Substitutions in a nanobody against a bacterial HIT family protein

The nanobody covered a patch of a bacterial HIT family protein made mostly of loops, along with a few helical residues and a tryptophan on a strand. All structures and binding outcomes described here were computed predictions, and none came from an assay.

Target sequence: MKTFGNFDPRSIVAEDDLFTLIWDKYPVSPGHLLIVVKRPVARFQELTDNERSRLMHWMAWSTDHLYSTLQPKPDGINFGLNDGEAAGQTVGQLHFHMIPRYRGDAPDPRGGVRFVLPERARYW

Starting nanobody: EVQLQASGGGLVQAGGSLRLSCAASGSTFILYSVAWYRQSPGKERELVAKSKVEITTYADSVKGRFTISNDAAKNTVDLQMNSLKPEDTAVYYCNAGVVDYSGGGIDFYDVWGQGTQVTVSS

The predicted pose of the binder on its target:
């Protein structure tokens, strides 16, 4: 399984016994953050109940952190997980994306995560 | 690049107080660590206070008298200095670890501000 390997210490935002939070090395937007599970597991269903609960905690923590530390502040956040190759998973070690959004960063931000399938994303 | 501008130095009597401020400017960035250092004539630059990831460290000589803090509204890193002593006389420098997004990717670097003189008289 392809993993993240060693992190640059400067990219580590926070961590605990179950997760490491890092700045993405290839950010989609300023502040693009990954919540990476420490166990070498790939799929969401392989997470323990404790890990899933802690993931929710880190998502909430990351939201507050991004709004409080980024200059300029983001105006929104997309949350996402690529679970499986068909969903675009390329690094097998499970990681959750937090992607800050800024007013004007897209001509029309409607649809959000629906654009994982661009030809079918619009409902308007 | 992010730039730091330190201010707030001056002349103060022993026992007095002074607040230093370090203003960060740039396009799109995060300060992941912030620190104040000082340098007296003929001595090496020494750490006074550092804040990184909710951990704050102070030099023994300033513990209980100095407080490092962030002012998110002003985008500054401040050093409140109370109960000042002549031994605190030095040029004070701010330093920050930066995550910079202005180049379209992500860059990590340290940056130093210019010094601000603090003189404590008897």
């Amino acid at each position: 399984m392809k993993t993240f390997g060693n992190f640059d210490p400067r990219s580590i935002v926070a961590e605990d016994d179950l997760f490491t939070l890092i700045w993405d090395k290839y950010p989609v937007s300023p502040g693009h953050l990954l919540i990476v599970v420490k166990r070498p597991v790939a799929r969401f269903q392989e997470l323990t109940d404790n890990e899933r609960s802690r993931l929710m905690h880190w998502m909430a923590w990351s939201t507050d952190h991004l709004y409080s530390t980024l200059q300029p502040k983001p105006d929104g956040i997309n949350f996402g997980l690529n679970d499986g190759e068909a969903a675009g998973q390329t690094v097998g070690q499970l990681h959750f994306h937090m992607i800050p959004r800024y007013r004007g960063d897209a001509p029309d931000p409607r649809g959000g995560v629906r654009f994982v399938l661009p030809e079918r994303a619009r409902y308007w | 690049e992010v730039q730091l501008q330190a201010s707030g130095g001056g002349l103060v009597q022993a026992g007095g107080s002074l607040r230093l401020s370090c203003a960060a400017s740039g396009s799109t960035f995060i300060l992941y660590s912030v620190a104040w250092y000082r340098q007296s004539p003929g001595k090496e630059r020494e750490l006074v206070a550092k804040s990184k990831v909710e951990i704050t460290t102070y030099a023994d000589s300033v513990k209980g008298r100095f407080t490092i803090s962030n002012d998110a509204a002003k985008n500054t890193v401040d050093l409140q200095m109370n109960s000042l002593k002549p031994e605190d006389t030095a040029v004070y420098y701010c330093n920050a670890g930066v995550v910079d997004y202005s180049g379209g990717g992500i860059d990590f670097y340290d940056v130093w501000g210019q010094g601000t003189q603090v003189t404590v008289s008897s």

The binder used two loops, CDR1 and CDR3, and both reached the target's W23. CDR1 also lay along target residues T69 to P72, while CDR3 extended to target R10, S11 and the loop around P27. Each round altered the running best, initially this starting design.

Round 1 combined Y101→F and I106→W in CDR3. Y101 had rested against target P27, P30 and G31, hydrogen bonding to the G31 backbone, and I106 had touched target W23 and K25. Predicted binding after these substitutions was far weaker. No reliable pose emerged, so contacts could not show which was responsible, and the starting design was kept.

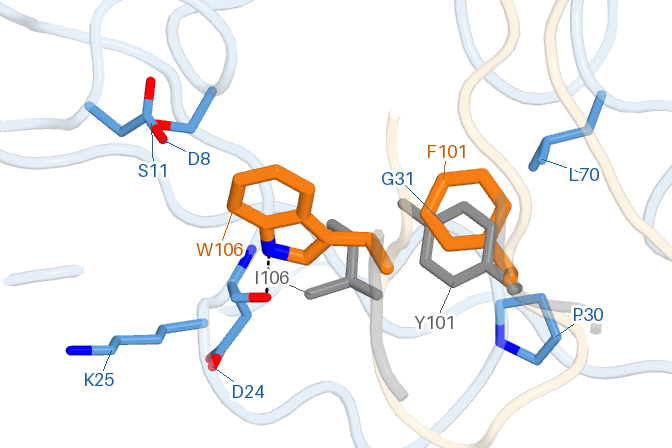
Y101→F and I106→W near target K25, P30 and G31, with old side chains gray, new ones orange and target residues blue. Only one of the repeated predictions is pictured each time, with dashes for its possible hydrogen bonds; the discussion ignores those that don't recur across predictions.

Round 2 paired F29→Y in CDR1 with Y101→W. F29 had lain against target Q71, their backbones hydrogen bonded, and Y101 had its original contacts. Predicted engagement of the target improved, making this the running best. Y29 preserved both Q71 interactions, although framework residue N75 lost touch with Q71. W101 gave up the G31 hydrogen bond but kept its neighbours and added target W23 and L70. Its larger ring plausibly buried more nonpolar surface, though neither substitution was tested alone.

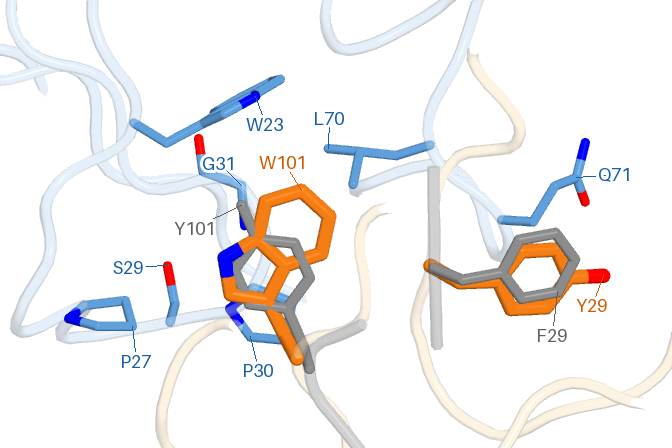
F29→Y and Y101→W with target W23, P27, P30, L70 and Q71.

Round 3 tried Y29→S and I30→L. Y29 had leaned on target Q71, and I30 on target W23, T69 and L70. If these were adopted, the target was expected to be held more weakly. L30 reached the same residues, whereas S29 retained only the backbone hydrogen bond, suggesting that the ring's contact with Q71 mattered.

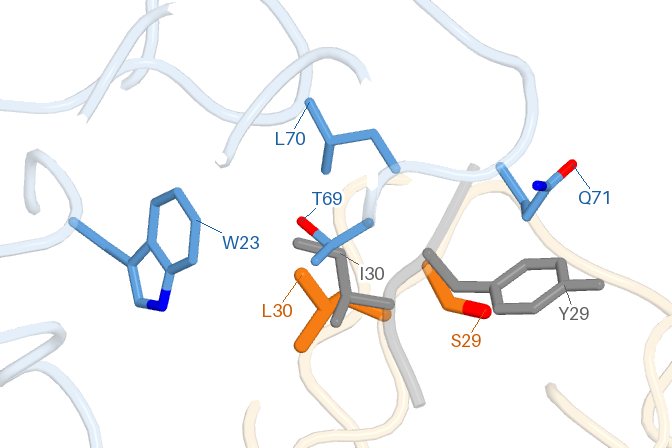
Y29→S and I30→L with target W23, T69, L70 and Q71.

Round 4 started from the same residues and contacts with Y29→N and I30→Y. Relative to the running best, this was predicted to be a roughly equivalent binder, and it was not kept. N29 held only the backbone hydrogen bond, while Y30 added packing and a hydrogen bond with target H65. Binder Y32 and N75 picked up target R10 and Q71 respectively, and binder F108 left W23. Gains and losses may have cancelled.

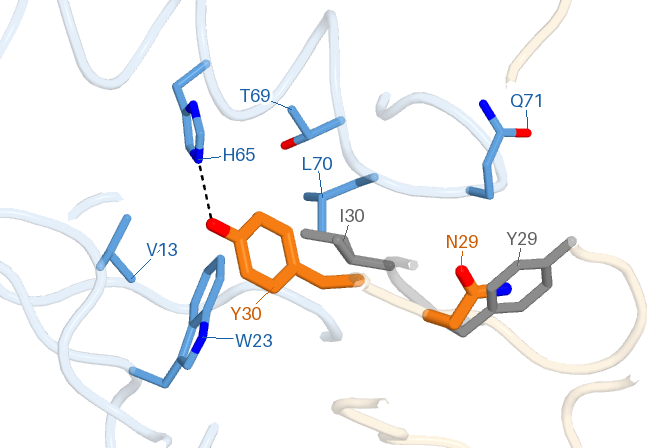
Y29→N and I30→Y with target W23, H65, T69 and Q71.

Round 5 made Y29→Q alone, replacing the ring beside target Q71. Modelled binding afterwards was weaker. Q29 only grazed Q71, without the backbone hydrogen bond. Binder Y32 gained target R10 and binder I106 gained P27, but F108 again lost W23. A flexible amide probably supported Q71 less well than a flat ring.

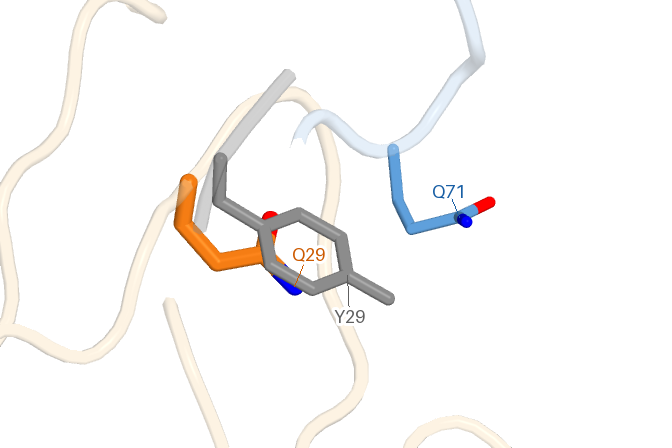
Y29→Q beside target Q71.

Round 6 introduced F108→T in CDR3, where the phenylalanine had covered target R10, S11 and W23. The computed effect was reduced engagement. T108 touched only R10, presumably being too short to span the patch.

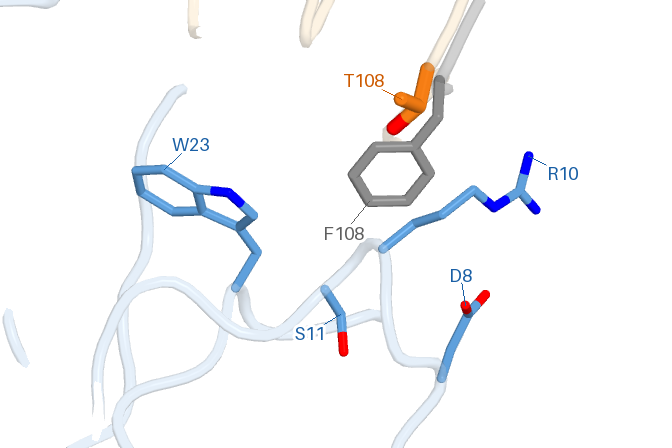
F108→T with target R10, S11 and W23.

Round 7 joined G105→W, at a CDR3 glycine that had skimmed target P27, with F108→H, at the ring spanning target R10, S11 and W23. Adopting them was predicted to loosen the hold on the target. W105 met target Y26. H108 touched R10 and hydrogen bonded to its backbone and to S11, but missed W23. Polar bonds may have been a poor exchange for aromatic packing, though W105 could also have contributed.

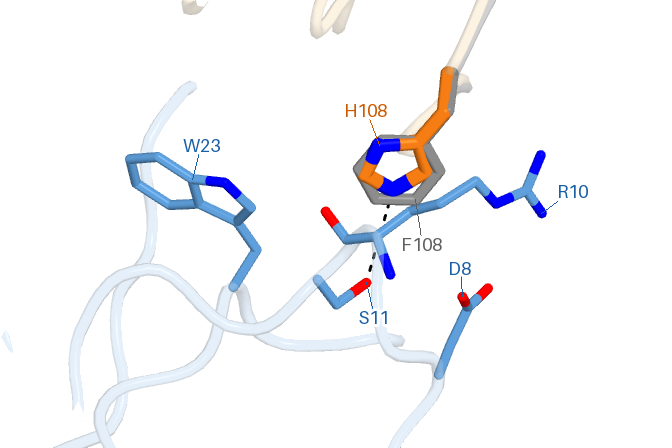
F108→H with target R10, S11 and W23.

Round 8 tested I30→R and I106→F. Both isoleucines had touched target W23, and I30 also T69 and L70. Relative to the running best, the pair made a far poorer predicted binder. It had no dependable pose, so a charge in nonpolar surroundings and excess bulk at position 106 remained only possible explanations.

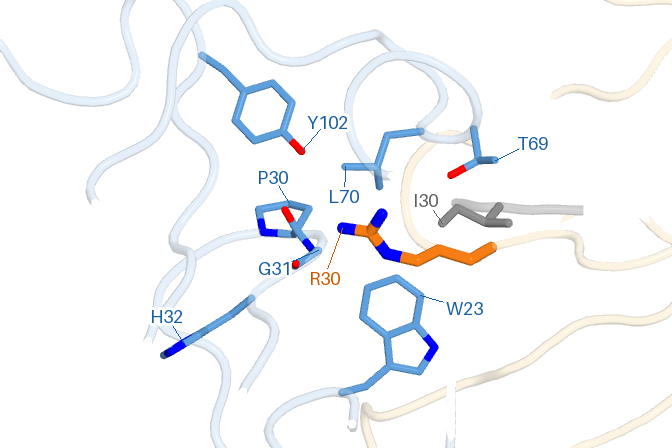
I30→R, laid onto the earlier design's pose, with target W23, T69 and L70.

Round 9 made I106→D and F108→A. Both original residues had contacted target W23, with F108 also reaching R10 and S11. Binding after this pair was predicted to be much weaker. The binder could not be placed reliably, perhaps because W23 had lost nonpolar partners.

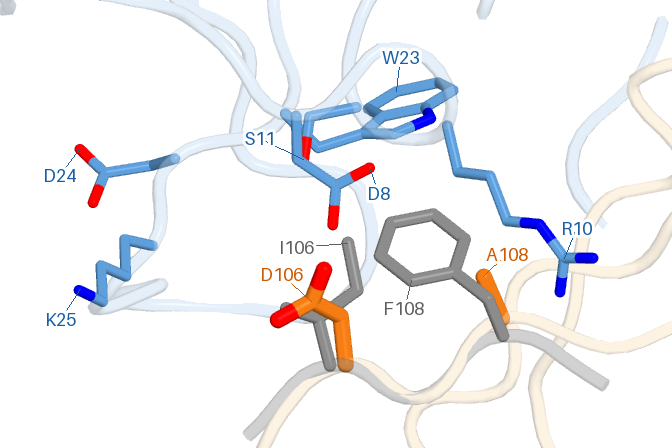
I106→D and F108→A with target R10, S11, W23 and K25.

Round 10 combined S27→M in CDR1 with F108→D. S27 had only brushed target Q71 and P72, while F108 had covered target R10, S11 and W23. Predicted engagement fell sharply, and no trustworthy pose was found. Aspartate was probably a poor replacement for the ring despite the nearby positive R10, although its effect was not isolated.

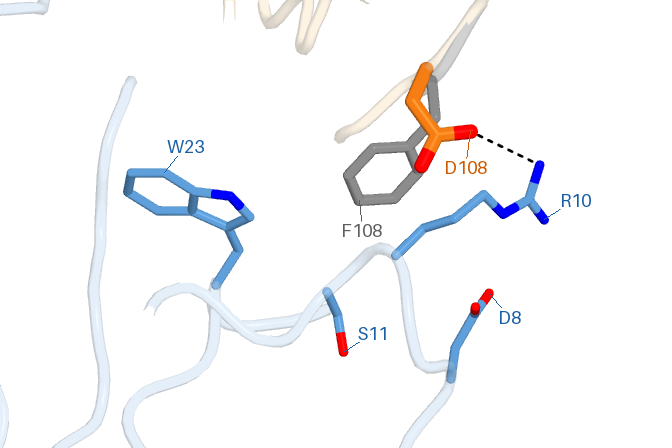
F108→D with target D8, R10, S11 and W23.

Round 11 paired G104→S, at a CDR3 glycine grazing target P27, with F108→Y, facing target R10, S11 and W23. With these adopted, the target was expected to be held about as tightly, so the running best stood. S104 made no lasting contact, and Y108 kept all the phenylalanine's partners, consistent with a six-membered aromatic ring suiting this spot.

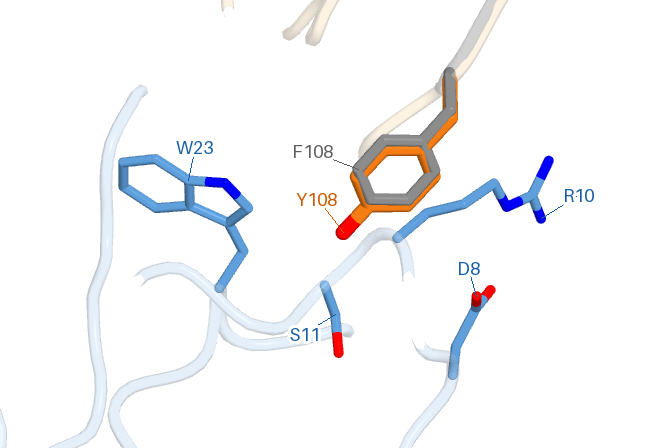
F108→Y with target R10, S11 and W23.

Round 12 tried I30→H and G105→A. I30 had sat against target W23, T69 and L70, and G105 at the edge of target P27. The result was a poorer predicted binder than the running best. H30 touched T69 and hydrogen bonded to its backbone but lost W23 and L70, while A105 found no steady partner. Lost nonpolar packing was the likely cost.

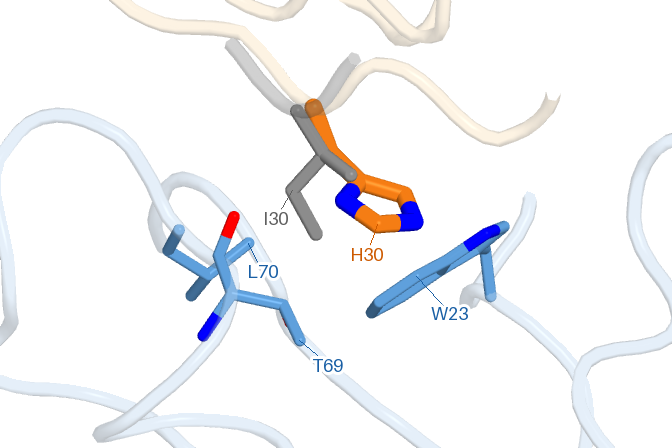
I30→H with target W23, T69 and L70.

Round 13 made S27→D and Y32→P in CDR1. S27 had lightly touched target Q71 and P72, and Y32 had no stable target contact. Computed binding afterwards was stronger, and both were carried forward. Neither position gained contacts, although binder N75 formed a hydrogen bond with target Q71. The contacts left the gain largely unexplained; proline may have steadied the loop.

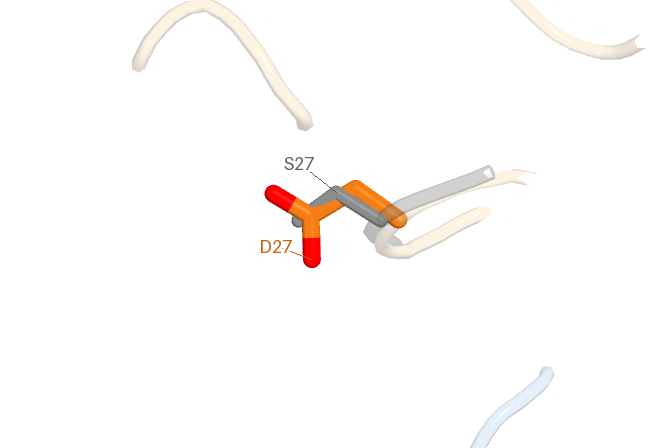
S27→D, with no target residue close enough to be drawn.

Round 14 combined V99→I and W101→R in CDR3. V99 by then only skimmed target W23, whereas W101 lay against target W23, P27, P30, G31 and L70. Modelled engagement was greatly reduced. The binder took a different pose, with I99 against W23 and R101 hydrogen bonded to the backbone of target R10. Removing the tryptophan probably cost the original pose an anchor.

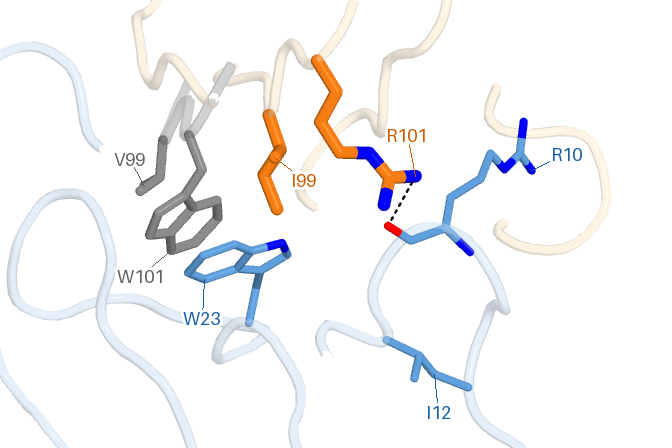
V99→I and W101→R, with the old binder laid onto the new pose, near target R10, I12 and W23.

Round 15 introduced T28→F in CDR1, where threonine had touched target P30 and P72. Adopting it was predicted to tighten the hold on the target, and it joined the running best. F28 kept both prolines, reached target Y102 and made a backbone-to-backbone hydrogen bond with Q71, while binder N75 lost its bond to Q71. The ring likely covered nonpolar surface beyond threonine's reach.

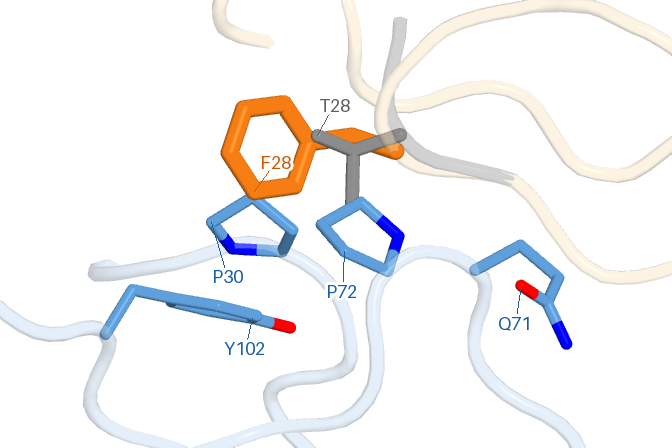
T28→F with target P30, Q71, P72 and Y102.

The best design overall carried S27→D, T28→F, F29→Y, Y32→P and Y101→W. It was predicted to bind far better than the start, with a confidently modelled interface.

Final nanobody: EVQLQASGGGLVQAGGSLRLSCAASGDFYILPSVAWYRQSPGKERELVAKSKVEITTYADSVKGRFTISNDAAKNTVDLQMNSLKPEDTAVYYCNAGVVDWSGGGIDFYDVWGQGTQVTVSS

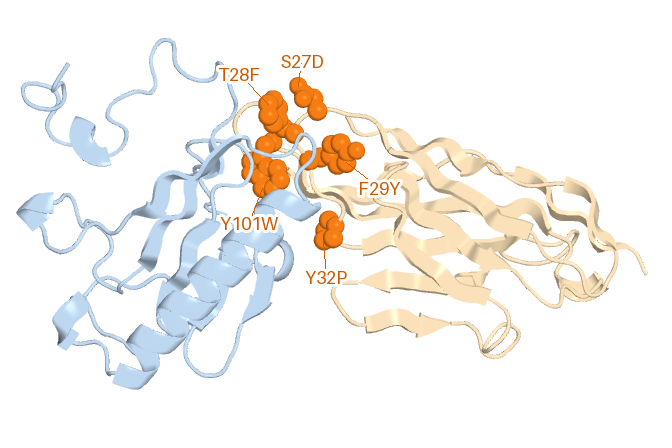
The final complex, with the target pale blue, the binder pale orange and side chains that differ from the start as orange spheres.

For this target, the predictions favored aromatic and nonpolar side chains around its W23 and nearby prolines. In the binder's CDR1, that meant phenylalanine at 28, an aromatic ring at 29 against target Q71, and isoleucine at 30, with tyrosine a possible alternative. D27 and P32 helped as a pair, apparently indirectly. In CDR3, it meant tryptophan at 101, phenylalanine or tyrosine at 108, and keeping V99 and I106, though these two were only changed alongside other positions. The predictions disfavored designs with small or polar residues at 108, charges at 30, 101, 106 or 108, or bulky rings at 106, as well as those that traded packing against target W23 for hydrogen bonds.